# A minibinder against a streptococcal DUF1795 protein

A tyrosine on a helix is the landmark of this site on a DUF1795 domain-containing protein from Streptococcus. The surface extends from that helix across neighboring strands and loops, mixing leucines with charged and polar side chains. All structures here are computed, so every effect on binding should be read as a prediction.

Target sequence: MMIKKFPSEAFPMFPSVKLEAEEDWLDWNLPGSILSLKKPKENAFTPNFLINIRTVAHNYDYDVYTAELKDYTEKLEGIKHLTNELQEVNGYQWKVEEYAYIDELSGPLAQFLAATFVESGNVKFMINFTGTVSLKEQAQNKDYLEIQNMFRSVKINA

Starting minibinder: MKELTWIEVYEFAKETLGYEGDPEEFLKAVKEVREEYEKKGIRLTKLAAVLAVVAINKAEEESR

The two are predicted to dock like this:
Amino acid sequence: MMIKKFPSEAFPMFPSVKLEAEEDWLDWNLPGSILSLKKPKENAFTPNFLINIRTVAHNYDYDVYTAELKDYTEKLEGIKHLTNELQEVNGYQWKVEEYAYIDELSGPLAQFLAATFVESGNVKFMINFTGTVSLKEQAQNKDYLEIQNMFRSVKINA
Amino acid sequence: MKELTWIEVYEFAKETLGYEGDPEEFLKAVKEVREEYEKKGIRLTKLAAVLAVVAINKAEEESR
């Protein structure tokens, strides 16, 4: 008989993340997300910022991620891609995407996506950020900039 | 999916974001906003710069 456990030498822990946010970005209990923030608005779309960490196969790379994202986004109404590039931020290489689309309920939205990979023990993780703001007549440009600042402040401990 | 060209970005800003101005004014404004933030050590992404330009444009329109 052998004792099997988690954490293990092969999988010792999940990576941790932290970031700096303005005080009006509130914690949001959103199932399926590790860290979810929202900035409540009166009678308007609620900007939000979601951080997710998941295990991926060792051969899961930026190309696989990009292909999955392409499949998802090509189904979005009025999709317009503005940015698709690699950026180095705080010692990590991030795949950054920006696009806009028409949501049935909320109207025109913009999304900021950033994904990177880290390894801990024998496990590969993808860390991804998703920021969303409204593009209606009064664009939420300040909120979008705050999302970018939160992303830029990110620190990962793997 | 193919990224929008800068002319297509201008048309997006006009159609969806309500930008008022010609393409040359738009592209100059985008460049200026990105440069202003670079002086502060902040690299704006393409969409962040576009949204900033549109916000300035809308504020100027409302002041008339």

The binder has 64 residues, and every residue named with a higher number, including the landmark Y144, belongs to the target. Each variant is built on and compared with the reference, the best design up to that point.

## The N-terminal loop and helix 3

The first variant is L4Y+L51F. Binder L4 rests against target K80 and pairs its backbone with H81, while L51, in helix 3, lies on N141 and Y144. The variant comes out far behind in the prediction. Both rings reach more target residues, but Y4 lacks the backbone hydrogen bond, E3 lets go of N84, and L17 leaves L135. The added bulk may displace neighboring contacts.

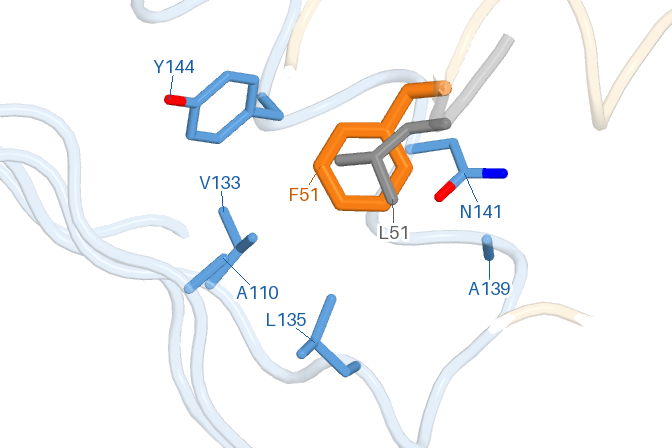
L51F among target V133, L135, N141 and Y144, with the old side chain in gray, the new one in orange and target residues in blue. These views use one predicted model apiece and draw its polar contacts as dashes; the text follows the consensus of the predictions, so the two can differ.

I42D+K46I alters a loop isoleucine that grazes target R152 and a helix 3 lysine that lies against L82 and hydrogen-bonds to its backbone. The predicted effect is strongly negative, and the binder finds no reliable placement. Isoleucine cannot supply that side-chain hydrogen bond, a plausible cost, though D42 may contribute.

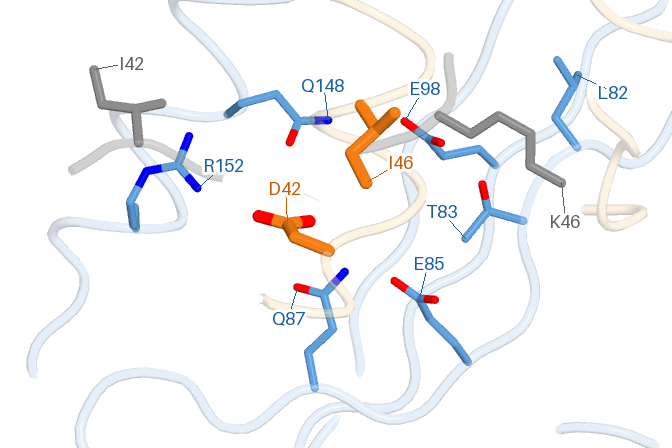
K46I and I42D overlaid on the reference pose, near target L82, T83, E98 and R152.

In L17V+Y37E+L47Y, the original L17 contacts target L135 and Y37 only brushes L145. L47 sits among L82, E98 and Y144, with its backbone hydrogen-bonded to E98. The combination is computed to be highly unfavorable and leaves the pose uncertain. Tyrosine may be too large for the space L47 fills, but its effect is not isolated.

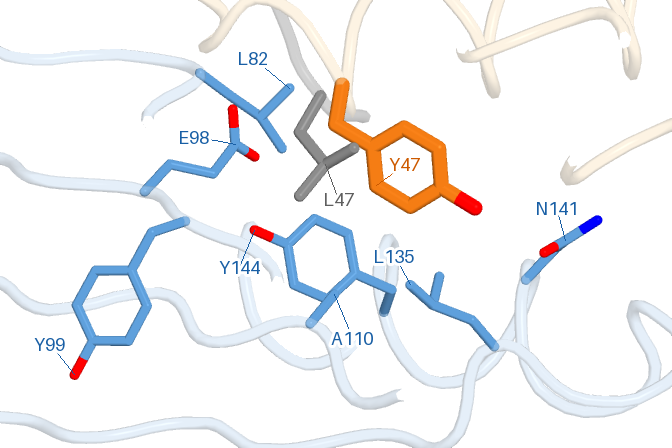
L47Y beside target L82, E98 and Y144.

R43K+L51I replaces a loop arginine that forms a salt bridge with target E85 and a backbone hydrogen bond to R152, along with the leucine on N141 and Y144. This variant comes out behind in the prediction. I51 keeps both partners, whereas K43 merely skims R152 and E3 no longer lies against N84. Losing the arginine's polar links is a likely cost.

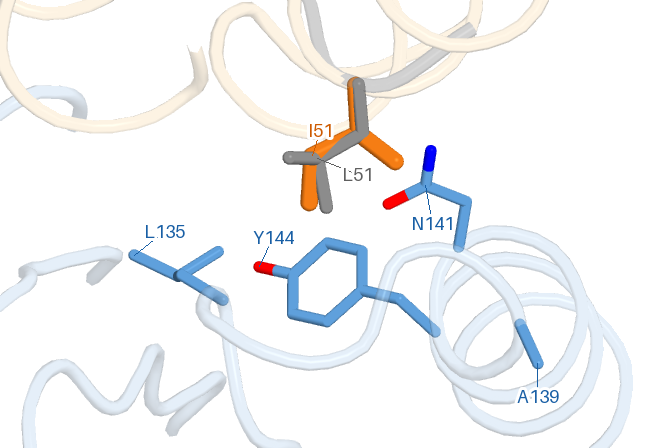
L51I next to target L135, N141 and Y144.

## Helix 1 and the strand surface

E3V+T16I changes E3, which lies along target L82, T83 and N84 and hydrogen-bonds to the N84 backbone, and T16, which lightly contacts P108 and L135. The predicted effect is positive, and both mutations enter the reference. V3 covers H81, L82 and T83 without the hydrogen bond, while I16 remains a marginal contact. Nonpolar side chains may suit these partly hydrophobic patches because they are easier to shield from water.

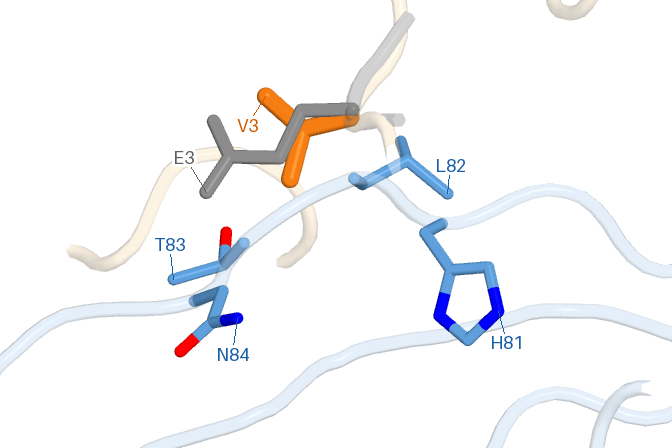
E3V along target H81, L82, T83 and N84.

F12M+I42Y exchanges the helix 1 ring that covers target L82, A100 and L135, and the isoleucine at the fringe of R152. It is computed to be strongly unfavorable. M12 contacts K80 and L82 but misses A100 and L135, and Y42 only grazes N149 and R152. Although I16 picks up K80, methionine probably cannot replace the ring's broad hydrophobic face.

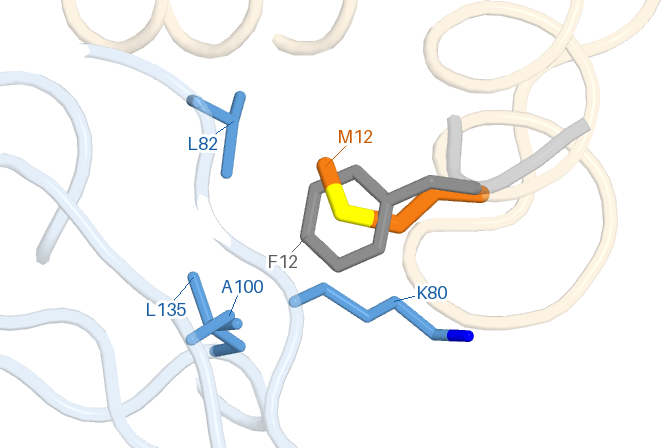
F12M amid target K80, L82, A100 and L135.

## The outer positions of helices 2 and 3

E38K+N57H involves two binder residues without lasting target contacts. The predicted effect is essentially neutral, so the reference stays. Neither replacement engages the target, which fits the result, although L51 gains a contact with L135.

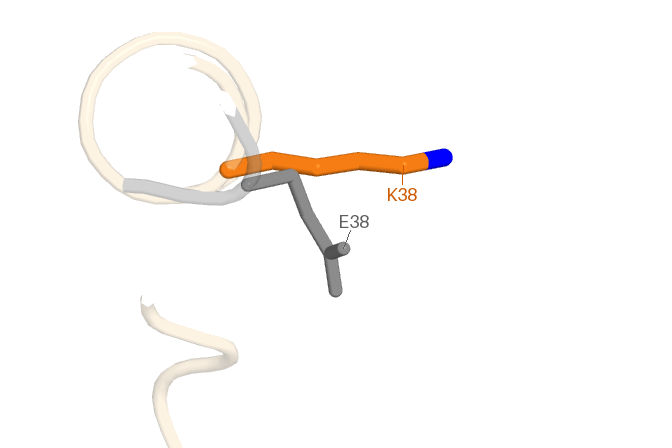
E38K, with no target residue close enough to be drawn.

## The Y144 helix and the adjoining strands

K2Q+A48D+L51F affects K2, which brushes target H81, A48, which rests on Y144 and Q148, and L51, on N141 and Y144. The variant falls far behind in the prediction, with no dependable pose. The recurrence of L51F suggests crowding near Y144, but burying a short, charged aspartate could also be costly.

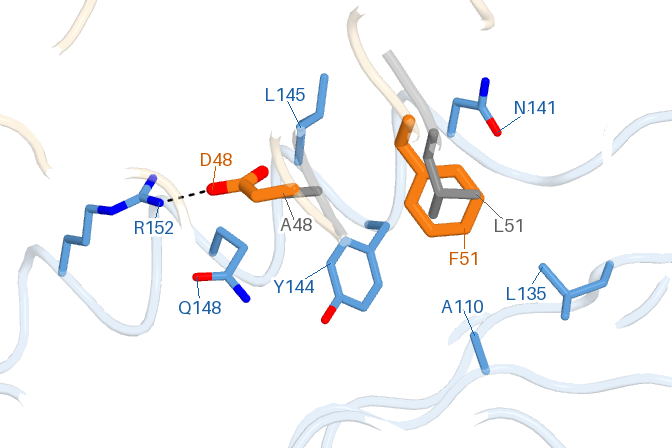
L51F and A48D facing target N141, Y144, L145, Q148 and R152.

F12L+A48Q replaces the ring on target L82, A100 and L135 and the alanine on Y144 and Q148. The predicted effect is large and negative. Q48 keeps the alanine's partners and hydrogen-bonds to R152, and I16 settles against P108, but T45 loses its bond to Q148. L12 reaches only L82. As with methionine, reduced hydrophobic coverage at position 12 is the likelier cause.

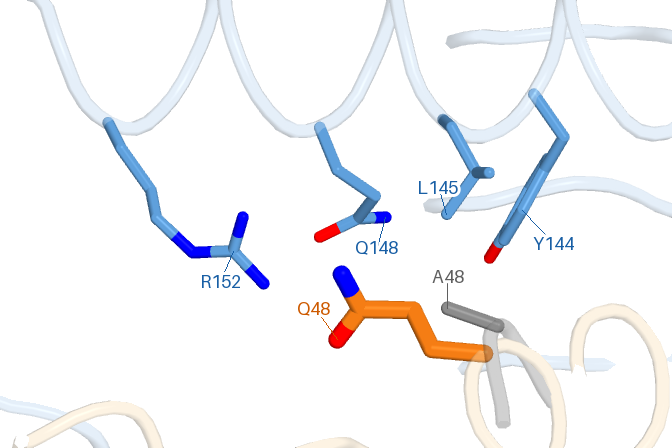
A48Q beside target Y144, L145, Q148 and R152.

M1A+K46D+L47K changes M1, lying on target K70 and H81, K46, bonded to the L82 backbone, and L47, between L82, E98 and Y144. These mutations are computed to be very unfavorable together, and no clear binding mode emerges. Aspartate cannot donate the lysine's hydrogen bond, and K47 would put a charge where leucine makes nonpolar contacts.

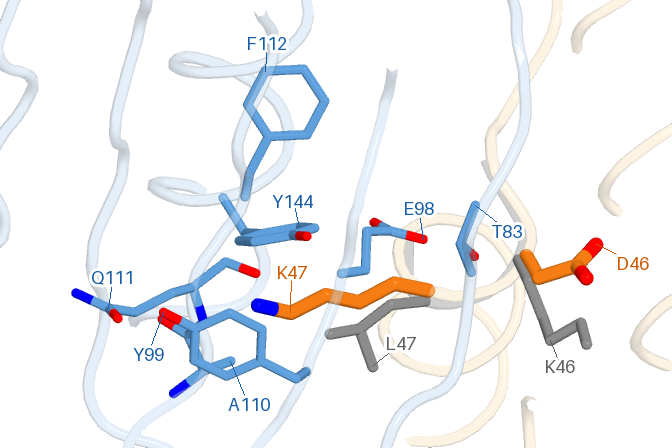
L47K and K46D superimposed on the reference pose, near target T83, E98 and Y144.

In L4E+I16L, the starting points are L4, against target K80 and paired with the H81 backbone, and I16, at the margin of P108 and L135. The prediction puts this variant far behind, and its placement is unresolved. Glutamate might be expected to suit K80, but position 4 may instead need to cover the lysine's nonpolar stem. A cost from I16L cannot be excluded.

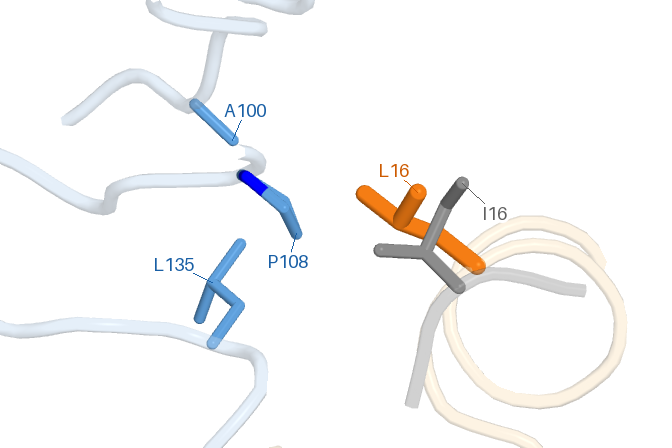
I16L near target A100, P108 and L135.

K46F+L51R replaces the lysine bonded to the target L82 backbone and the leucine against N141 and Y144. The predicted effect is sharply negative, again without a trustworthy pose. Phenylalanine has no side-chain donor, and arginine brings bulk and charge to a position that may favor neither.

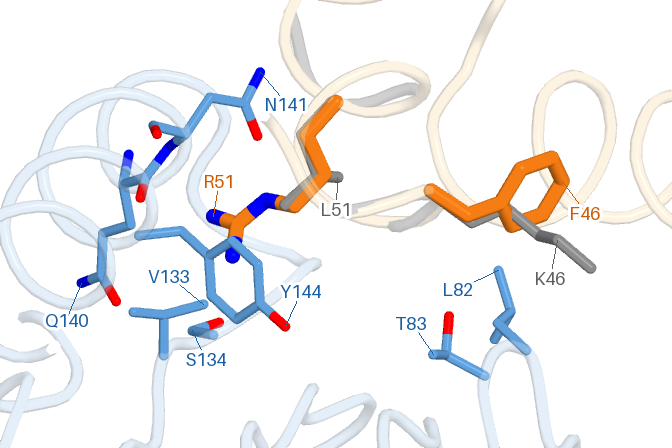
L51R and K46F placed on the reference pose, with target L82, T83, N141 and Y144.

L4M+E62K revisits the leucine on target K80 and H81 and changes a helix 3 glutamate that just reaches Q138. It comes out about level in the prediction and is not retained. M4 preserves the K80 contact and the H81 backbone bond and adds L82, which F12 relinquishes. K62 has no stable partner. A flexible nonpolar chain thus appears acceptable at position 4.

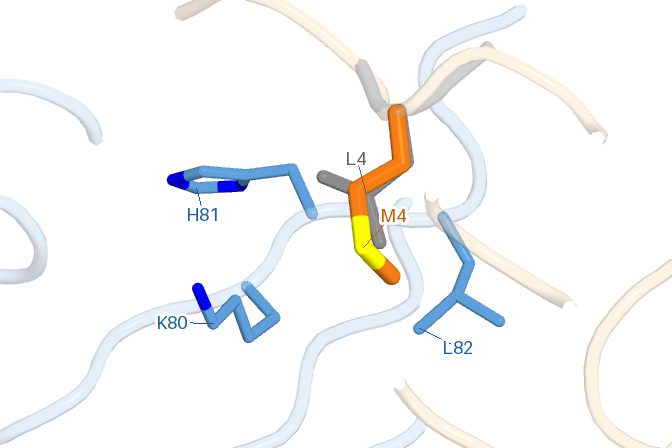
M4, from L4M, alongside target K80, H81 and L82.

## The faces of helices 1 and 3

K39R+A48E+A55D combines changes at K39, which has no regular target contact, A48, on target Y144 and Q148, and A55, which skims N141. The set is computed to be favorable and becomes the reference.

E48 lies along Y144, L145 and Q148 and forms a salt bridge with R152, a reach that aspartate may lack. D55 rests on N141 and hydrogen-bonds to it and to Q138. R39 stays unengaged, I16 gains P108, and T45 loses its bond to Q148. The new carboxylates plausibly complement this polar helix, though their contributions cannot be separated.

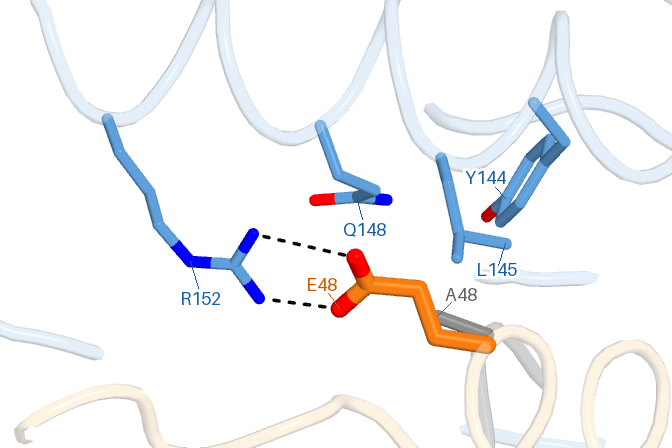
A48E beside target Y144, L145, Q148 and R152.

F12Y+L47Y places tyrosines where F12 covers target K80, L82, A100 and L135 and where L47 meets L82, E98 and Y144. The variant comes out far behind in the prediction and has no well-defined pose. L47Y is again a suspect on grounds of size, while the hydroxyl of Y12 may also be hard to bury.

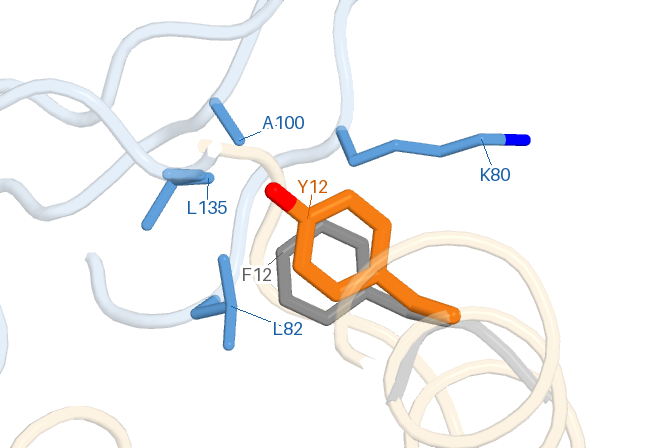
F12Y overlaid on the reference pose, among target K80, L82, A100 and L135.

I7R+A52V changes residues in helices 1 and 3, neither in steady contact with the target. The predicted effect is positive, and both mutations are carried forward. V52 now rests against target L145, while R7 finds no partner. The added hydrophobic contact is the visible explanation, although R7 could act through the binder's own fold.

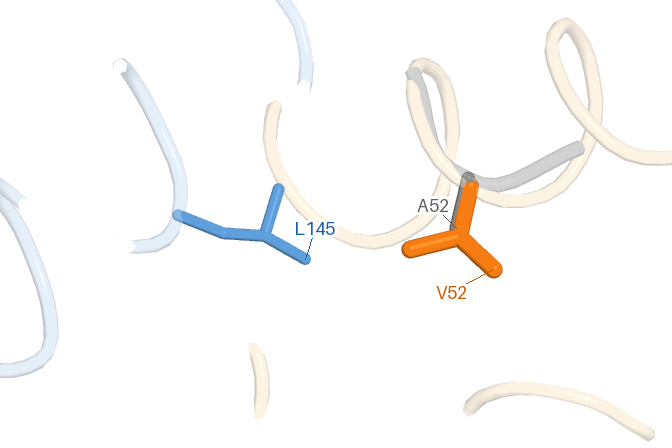
A52V next to target L145.

## The polar contacts and the N-terminus

I42N+K46N+D55H alters I42, near target R152, K46, on L82 and bonded to its backbone, and D55, bonded to Q138 and N141. It is computed to be highly unfavorable. N46 keeps the backbone bond and adds one to T83 but no longer lies against L82. H55 only grazes its former partners, and N42 makes no lasting contact. The loss of the D55 hydrogen bonds and the lysine's long stem may both matter.

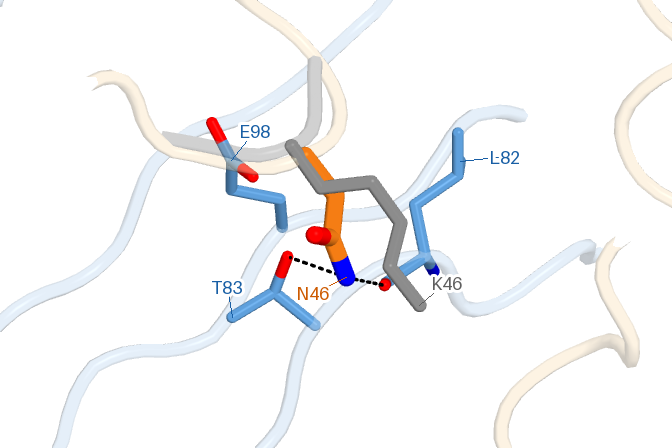
K46N with target L82, T83 and E98.

M1G+K2R+E61K changes M1, on target K70, H81 and E97, K2, which brushes H81, and the unengaged E61. The prediction shows little change, and the reference stands. G1 only skims H81 and N84, R2 stays marginal, and K61 has no steady contact. The methionine's contacts therefore seem dispensable.

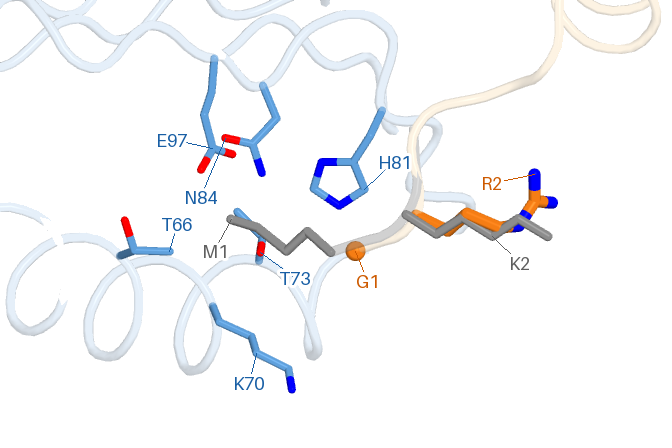
M1G and K2R near target K70, H81, N84 and E97.

## The assembled interface

The best design carries E3V+I7R+T16I+K39R+A48E+A52V+A55D. It comes out far ahead of the start in the prediction, with a confidently modeled interface.

Final minibinder: MKVLTWREVYEFAKEILGYEGDPEEFLKAVKEVREEYERKGIRLTKLEAVLVVVDINKAEEESR

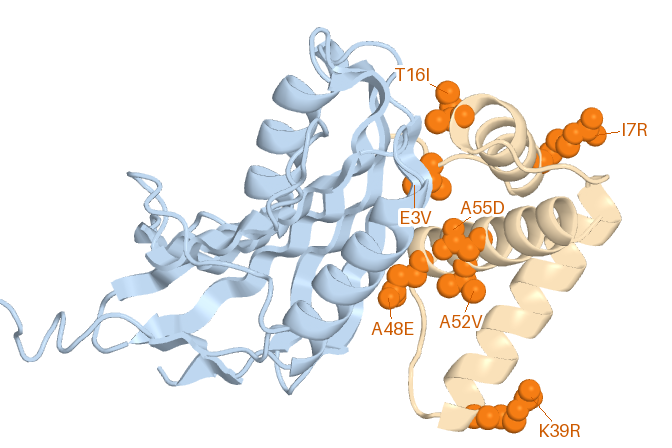
The final complex, with the target in pale blue, the binder in pale orange and side chains that differ from the start as orange spheres.

The predictions favor close hydrophobic coverage of the target's strands and the Y144 face. That means binder F12 across L82, A100 and L135, with I16 and L17 nearby, and leucines at 47 and 51 against Y144. Along the strand edge, they favor valine at 3, leucine or methionine at 4 with its backbone paired to H81, and K46 donating to the L82 backbone. Binder T45 and the L47 backbone hydrogen-bond to target E98, and the R43 backbone to R152.

Along the target's Y144 helix, the favored pattern is glutamate at 48 for R152, valine at 52 for L145, and aspartate at 55 for Q138 and N141. The binder's termini and several noncontacting helix positions appear tolerant.

The predictions argue against replacing F12 or K46, putting an aromatic or charged side chain at 4, 47 or 51, and giving up the D55 hydrogen bonds. Because every variant combines mutations, these preferences are inferences, best supported where the same position recurs in different combinations.